User: The target is an antibiotic biosynthesis monooxygenase family protein: MPVKVVIKRKFKNPDIPKISQMLVQARTNAMHEQGYISSETLRGCENPNEIVVLSMWEEKKDWDNFKDCSTRRELEAVFAEMLEAPAEAVVYRMGMGAP

The starting antibody Fv, numbered sequentially along each chain, is: VH: EVQLVESGGGLIQPGGSLRLSCAASGLKVQAYNYSWVRQAPGKGLEWVSVIHVDGSTYYADSVKGRFTISRDNSKNTLYLQMNSLRAEDTAVYYCARHFIPLISWGQGTLVTVSS VL: DIQMTQSPSSLSASVGDRVTITCQASQDISDYLNWYQQKPGKAPKLLIYDATRLKTGVPSRFSGSGSGTDFTFTISSLQPEDIATYYCQQYLDSPLTFGQGTRLEIK

Modelled complex:
Amino acid sequence: MPVKVVIKRKFKNPDIPKISQMLVQARTNAMHEQGYISSETLRGCENPNEIVVLSMWEEKKDWDNFKDCSTRRELEAVFAEMLEAPAEAVVYRMGMGAP
Amino acid sequence: EVQLVESGGGLIQPGGSLRLSCAASGLKVQAYNYSWVRQAPGKGLEWVSVIHVDGSTYYADSVKGRFTISRDNSKNTLYLQMNSLRAEDTAVYYCARHFIPLISWGQGTLVTVSS
Amino acid sequence: DIQMTQSPSSLSASVGDRVTITCQASQDISDYLNWYQQKPGKAPKLLIYDATRLKTGVPSRFSGSGSGTDFTFTISSLQPEDIATYYCQQYLDSPLTFGQGTRLEIK
Repeated sequence: MPVKVVIKRKFKNPDIPKISQMLVQARTNAMHEQGYISSETLRGCENPNEIVVLSMWEEKKDWDNFKDCSTRRELEAVFAEMLEAPAEAVVYRMGMGAP
Repeated sequence: EVQLVESGGGLIQPGGSLRLSCAASGLKVQAYNYSWVRQAPGKGLEWVSVIHVDGSTYYADSVKGRFTISRDNSKNTLYLQMNSLRAEDTAVYYCARHFIPLISWGQGTLVTVSS
Repeated sequence: DIQMTQSPSSLSASVGDRVTITCQASQDISDYLNWYQQKPGKAPKLLIYDATRLKTGVPSRFSGSGSGTDFTFTISSLQPEDIATYYCQQYLDSPLTFGQGTRLEIK
């Protein structure tokens, strides 16, 4: 059952070029993992310091494996220094159908 | 845990060839940019070469035409092929992983070019 | 290529002293600057990234400042284990380039 993961980050004082490079690295890391389907990066219209990444995975376990891998944790530690508060991550099932 | 381990250094005569390896673990080698950086005994750090995620490569002028950086994704390993070695190539060679803003290094492998 | 110029080339100081090392870039590199410590026979160890950010686990006596072309690395109170060579390094553009290094010794 495919899942969509929504990660919301609110940056203190965004250096957009640097943040963009970090998000590209995050996507590149994810692309080489089992079950990765796609991702999108969105920037808030009302608050441009808010950046949302939507990613899609074949199964929840594929996201759970990537979520905890060393390379993701390295990059998340760098993001953490730039955020107003911890990143918010929520996992959703795709569609309204049965599992 | 992410690790980079260089190997393949040794003693070689001028004009000889060596291939250095940088074995990566805890990551996918194709997901990052990598540099080789060298340090002659008692000297500073000198960039040698870079390979980007898209496969593009660049070299310092001092090594162009003699050195080739490459990677083998199936072995999760980065290489530096060094040909036509000269005494001034004597150095510890480090592989360095770029993941902006940070750079992480292996421990180095010594290449000595001497008669 | 972006050239990095460190000063001084060597420095001798007493335990407890405040130590300052400077680095100048040949063009504006914003805050794309790292500081490394290298002890003899070891690989360089990252201390400061993005000019001012202390890497996790690095003692708070180390700090960095600056933006653009002029950067400063400071040890607030020198300790015996801080004997090393220190390098600045820019990562704005390829090739990555380093300052020539500052060798720090205890008097």

Model: The structures and binding effects here are computed estimates that experiments would have to confirm.

User: What does heavy I100T + light Y32R + light D50R do?

Model: Predicted affinity falls sharply, and no reliable binding pose emerges. Originally, heavy Ile100 touches target Gln21, light Tyr32 rests against target Lys18, and light Asp50 forms a salt bridge with that lysine. Two arginines plausibly bring repulsion there, though their effect cannot be separated from the threonine's.

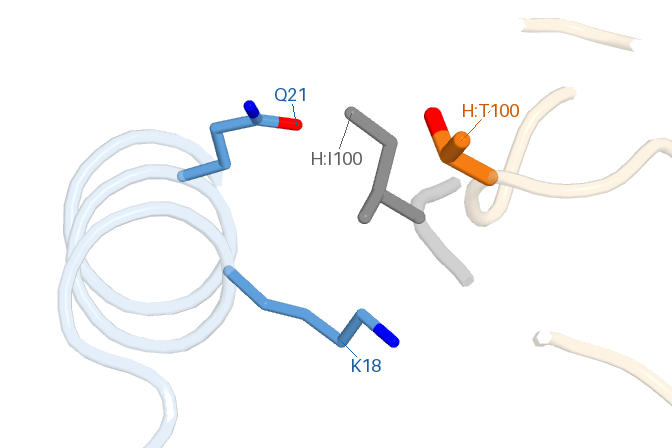
Heavy I100T on the earlier pose near target Lys18 and Gln21, with the old side chain gray, the new one orange and target residues blue. Here and below, any dashes link polar atoms that lie close in one sampled model; only those that persist from model to model count as bonds in the text.

User: And heavy A31N?

Model: It is expected to enhance affinity and becomes the running best. Heavy Asn31 keeps alanine's backbone hydrogen bond to target Gln25, while its longer, polar side chain reaches target Thr28 and hydrogen-bonds to His32. Nearby, heavy Lys28 trades packing against target His32 for a hydrogen bond to its backbone and a salt bridge with target Glu33.

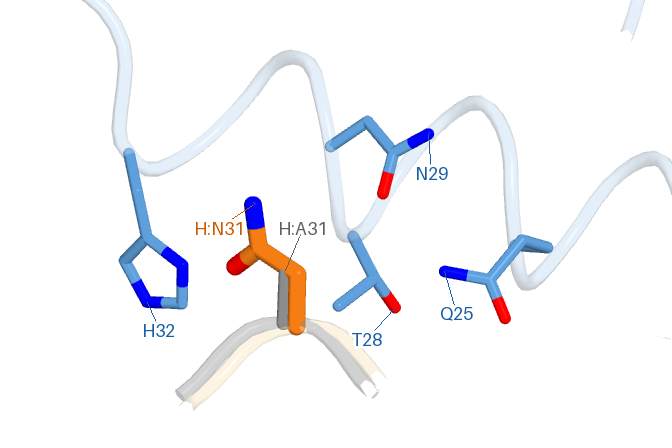
Heavy A31N with target Gln25, Thr28, Asn29 and His32.

User: What about heavy K28T + light Y32L + light D50S?

Model: This mutant is predicted to be severely damaging and cannot be placed reliably on the target. It removes the charges that pair with target Glu33 and Lys18, plus the ring against Lys18. Any of these losses could contribute.

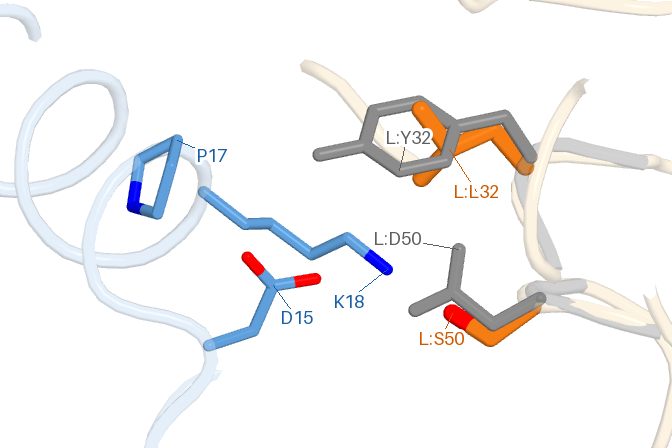
Light Y32L + light D50S on the earlier pose, with target Asp15, Pro17 and Lys18.

User: How does heavy P101A + light Y91S + light S94T fare?

Model: Predicted affinity rises, so all three changes are kept. Heavy Pro101's contact with target Val78 disappears, as do light Tyr91's hydrogen bond and light Tyr32's packing with target Lys18. Light position 94 has no stable contact either way. Meanwhile, heavy Ile100 shifts from target Gln21 to Val78, and heavy Phe99 gains target Met22. Smaller side chains may let CDR-H3 settle against this hydrophobic surface.

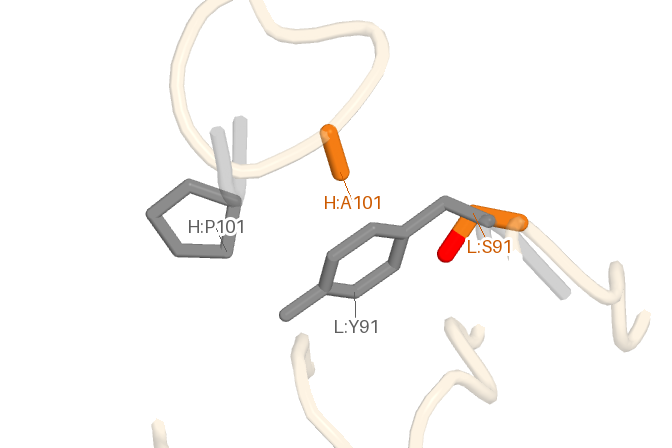
Heavy P101A + light Y91S, with the old binder laid onto the new pose and no target residue close enough to draw.

User: What happens with heavy Y32R alone?

Model: It is predicted to destabilize the complex greatly, leaving no dependable pose. Heavy Tyr32, in CDR-H1, lies against target Gln25, Asn29 and Thr71 and hydrogen-bonds to Asn29. A flexible, charged arginine probably cannot reproduce the ring's fit against these helical residues.

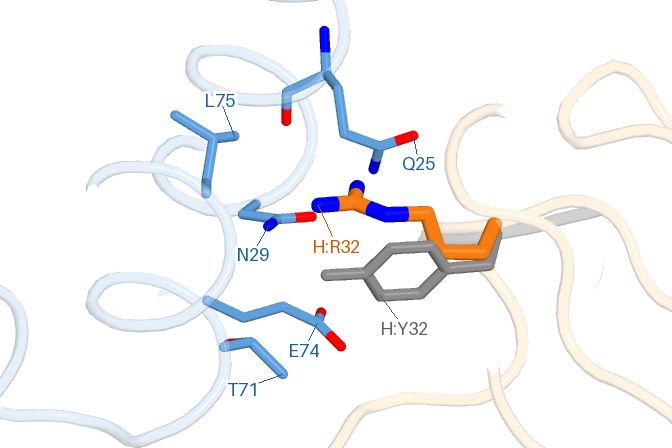
Heavy Y32R on the earlier pose, with target Gln25, Asn29 and Thr71.

User: And heavy Y32T + heavy F99M + heavy I100A?

Model: Expected affinity drops steeply, and the binding geometry becomes uncertain. Besides heavy Tyr32, this removes the heavy Phe99 ring, which spans target Met22, Gln25, Glu74, Leu75 and Val78, and shortens heavy Ile100 beside Val78. The replacements likely leave too much surface uncovered.

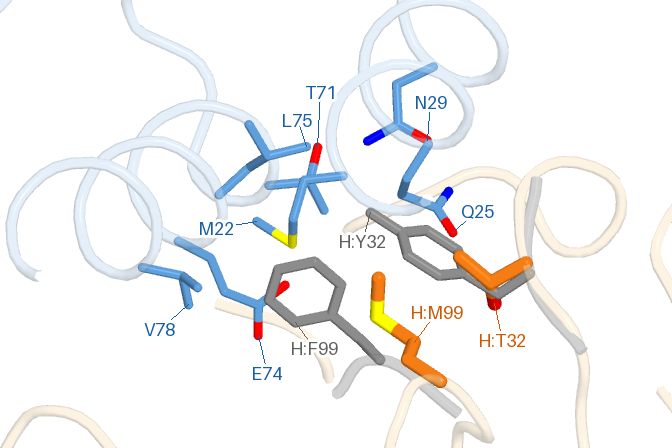
Heavy F99M + heavy Y32T on the earlier pose, with target Gln25, Asn29, Glu74 and Val78.

User: What of heavy Y32L + heavy V53L + heavy I100T?

Model: It is predicted to impair binding severely, with no trustworthy pose. Heavy Val53 only grazes target Thr28, so likelier causes are the loss of heavy Tyr32's ring and hydroxyl, or the smaller, polar threonine beside target Val78.

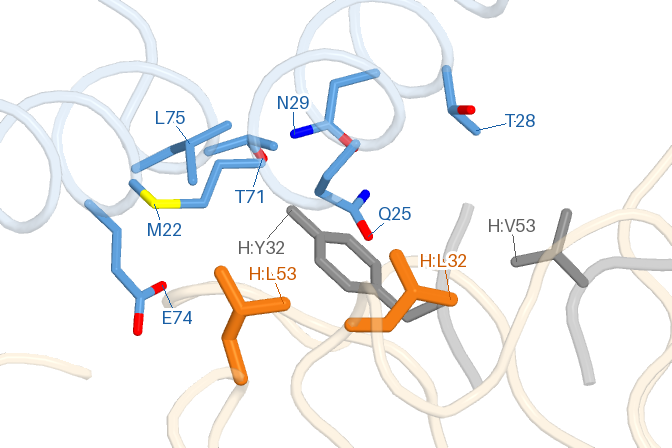
Heavy Y32L + heavy V53L with target Gln25, Thr28, Asn29 and Thr71.

User: How about heavy K28R + heavy R97K + light D50Y?

Model: Predicted affinity falls a long way, and no convincing complex forms. The original residues make salt bridges with target Glu33, Glu74 and Lys18, respectively. Both heavy changes preserve charge but alter reach, while the tyrosine replaces charge with bulk. Which matters most is unresolved.

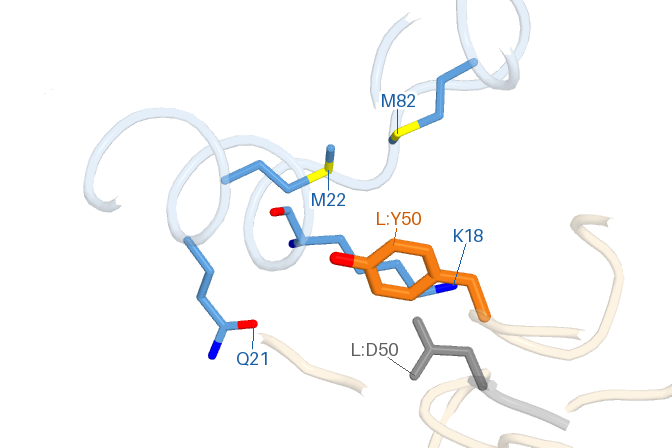
Light D50Y with target Lys18, Gln21, Met22 and Met82.

User: What does heavy N31A + heavy L102F + light T94S do?

Model: It is expected to reduce affinity greatly. Heavy Ala31 keeps the backbone bond to target Gln25 but loses Thr28 and His32, and heavy Lys28 loses its salt bridge. The other changed positions make no lasting contact before or after. New packing, of heavy Ile103 against target Glu74 and light Tyr49 against target Val78, apparently cannot compensate.

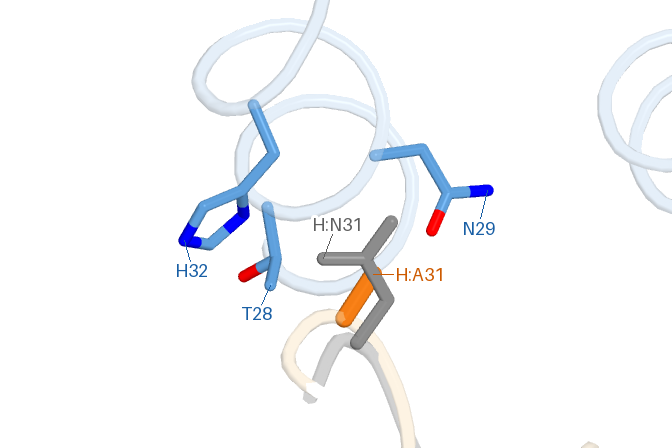
Heavy N31A with target Thr28, Asn29 and His32.

User: And heavy K28V + heavy N31D + heavy I100Y?

Model: This mutant is predicted to be strongly damaging. Heavy Asp31 retains asparagine's contacts, but heavy Val28 merely rests against target His32, giving up the backbone bond and the Glu33 salt bridge. Heavy Tyr100 still meets target Val78, while heavy Phe99 loses it. More negative charge near Glu33 and crowding in CDR-H3 are both plausible causes.

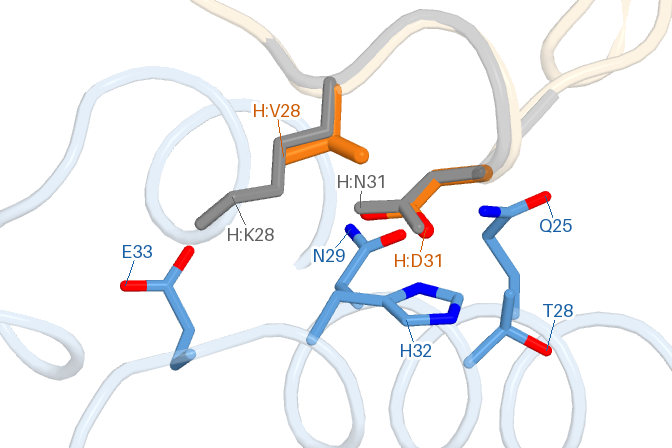
Heavy N31D + heavy K28V with target Gln25, Thr28, His32 and Glu33.

User: What about heavy L27A + heavy I103P + light Y49F?

Model: It is predicted to stabilize the complex and becomes the running best. Heavy positions 27 and 103 still only skim target Thr71 and Glu74, respectively. In the light framework, Tyr49 hardly reaches target Val78 and Glu81, whereas Phe49 sits against Val78. Light Arg53 gains a hydrogen bond to target Val78's backbone, a salt bridge with Glu81 and contact with Met82, although heavy Phe99 loses target Met22. Removing the hydroxyl may make room for the arginine, but no change is tested alone.

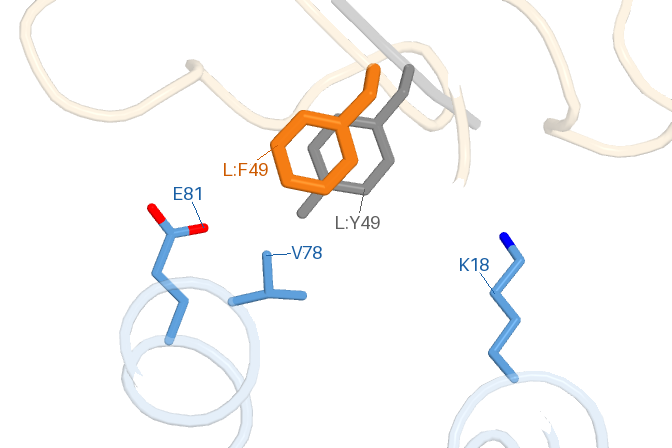
Light Y49F with target Lys18, Val78 and Glu81.

User: How does heavy N31A + heavy I100L + light L92Y fare?

Model: Predicted affinity falls. Heavy Leu100 keeps contact with target Val78, and light position 92 stays unengaged. With heavy Ala31, the target Thr28 and His32 contacts vanish again, as does heavy Lys28's salt bridge. Light Arg53 also loses its bond to Val78. These losses seem to outweigh relief of the like-charge pairing between light Asp31 and target Asp15.

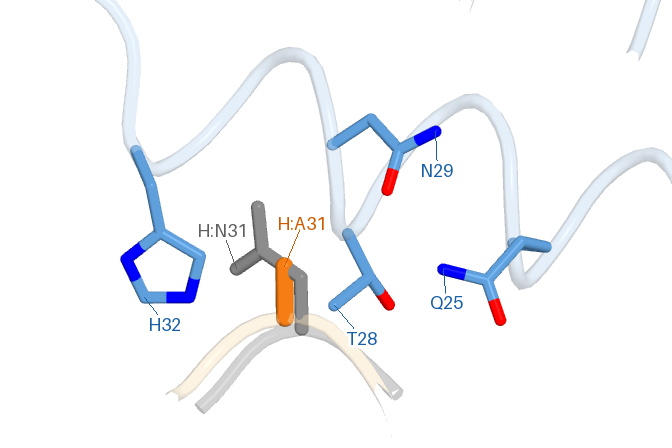
Heavy N31A with target Gln25, Thr28, Asn29 and His32.

User: And heavy K28L + heavy Y32M + heavy R97G?

Model: The combination is expected to reduce affinity drastically, with no reliable placement. It removes the salt-bridge partners of target Glu33 and Glu74 and the tyrosine bonded to target Asn29, probably too many anchors to lose.

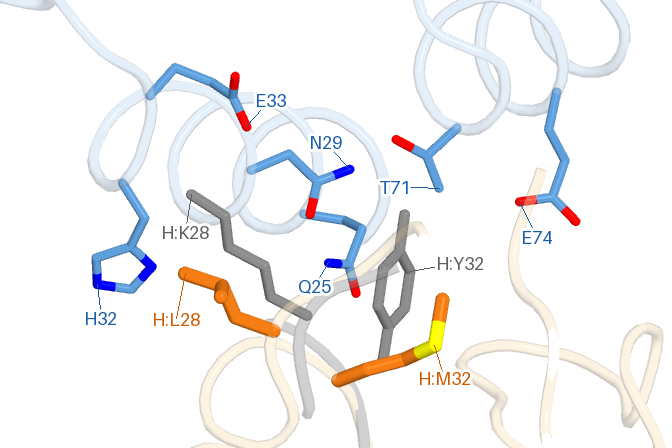
Heavy Y32M + heavy K28L on the earlier pose, with target Asn29, His32, Glu33 and Glu74.

User: What happens with heavy Q30F + heavy P103N + light Y32F?

Model: It is predicted to impair binding. Before and after, heavy position 30 touches target His32, heavy 103 grazes target Glu74, and light 32 lies against target Lys18, a contact the running best has regained. The contacts do not explain the decline.

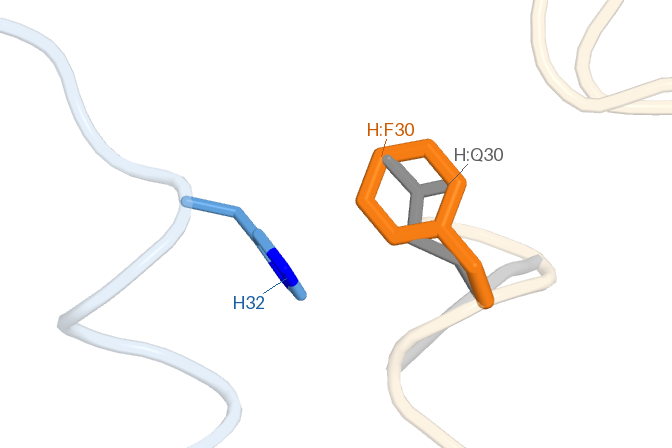
Heavy Q30F with target His32.

User: What about heavy N31A + heavy N33D + light F49Y?

Model: These changes are predicted to destabilize the complex. Heavy Ala31 again keeps only its backbone bond, and heavy Lys28's salt bridge goes, while heavy position 33 has no stable contact either way. Light Tyr49 swaps packing against target Val78 for a hydrogen bond to Glu81. Light Arg53 and Asp50 lose packing with target Met82 and Lys18, respectively, though heavy Phe99 regains target Met22. Both reversions may contribute.

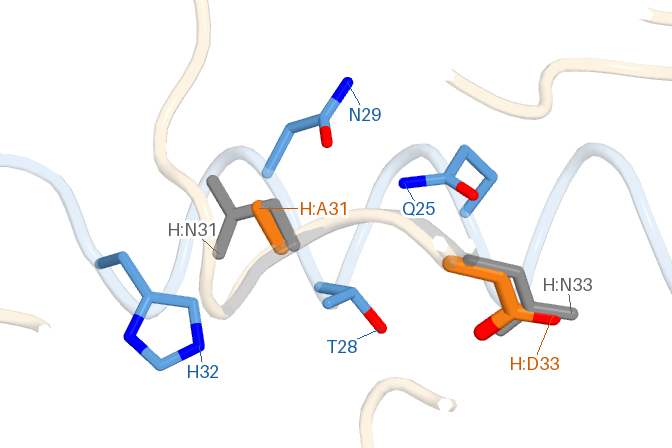
Heavy N31A + heavy N33D with target Gln25, Thr28, Asn29 and His32.

User: Which design is best overall?

Model: The one carrying heavy L27A + heavy A31N + heavy P101A + heavy I103P + light Y49F + light Y91S + light S94T. Its predicted binding is far better than the start's, and its interface is modelled with confidence.

Its sequence is: VH: EVQLVESGGGLIQPGGSLRLSCAASGAKVQNYNYSWVRQAPGKGLEWVSVIHVDGSTYYADSVKGRFTISRDNSKNTLYLQMNSLRAEDTAVYYCARHFIALPSWGQGTLVTVSS VL: DIQMTQSPSSLSASVGDRVTITCQASQDISDYLNWYQQKPGKAPKLLIFDATRLKTGVPSRFSGSGSGTDFTFTISSLQPEDIATYYCQQSLDTPLTFGQGTRLEIK

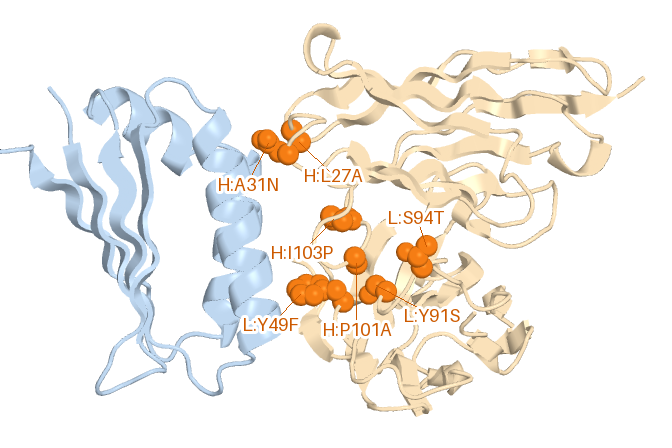
The final complex, with the target pale blue, the binder pale orange and side chains that differ from the start as orange spheres.

User: What does this target want from a binder?

Model: The predictions favor asparagine at heavy 31, reaching target Thr28 and His32, and tyrosine at heavy 32, fitting target Gln25, Asn29 and Thr71. Only these preferences rest on single changes.

Combined changes suggest a hydrophobic group of heavy Phe99, heavy Ile100 and light Phe49 around target Val78, with small residues at heavy 101 and light 91. They also favor complementary charges: heavy Lys28, heavy Arg97 and light Arg53 facing target Glu33, Glu74 and Glu81, respectively, and light Asp50, alongside light Tyr32, facing target Lys18.

The predictions argue against replacing heavy Tyr32, returning heavy 31 to alanine, disturbing the salt bridges or putting positive charge beside target Lys18.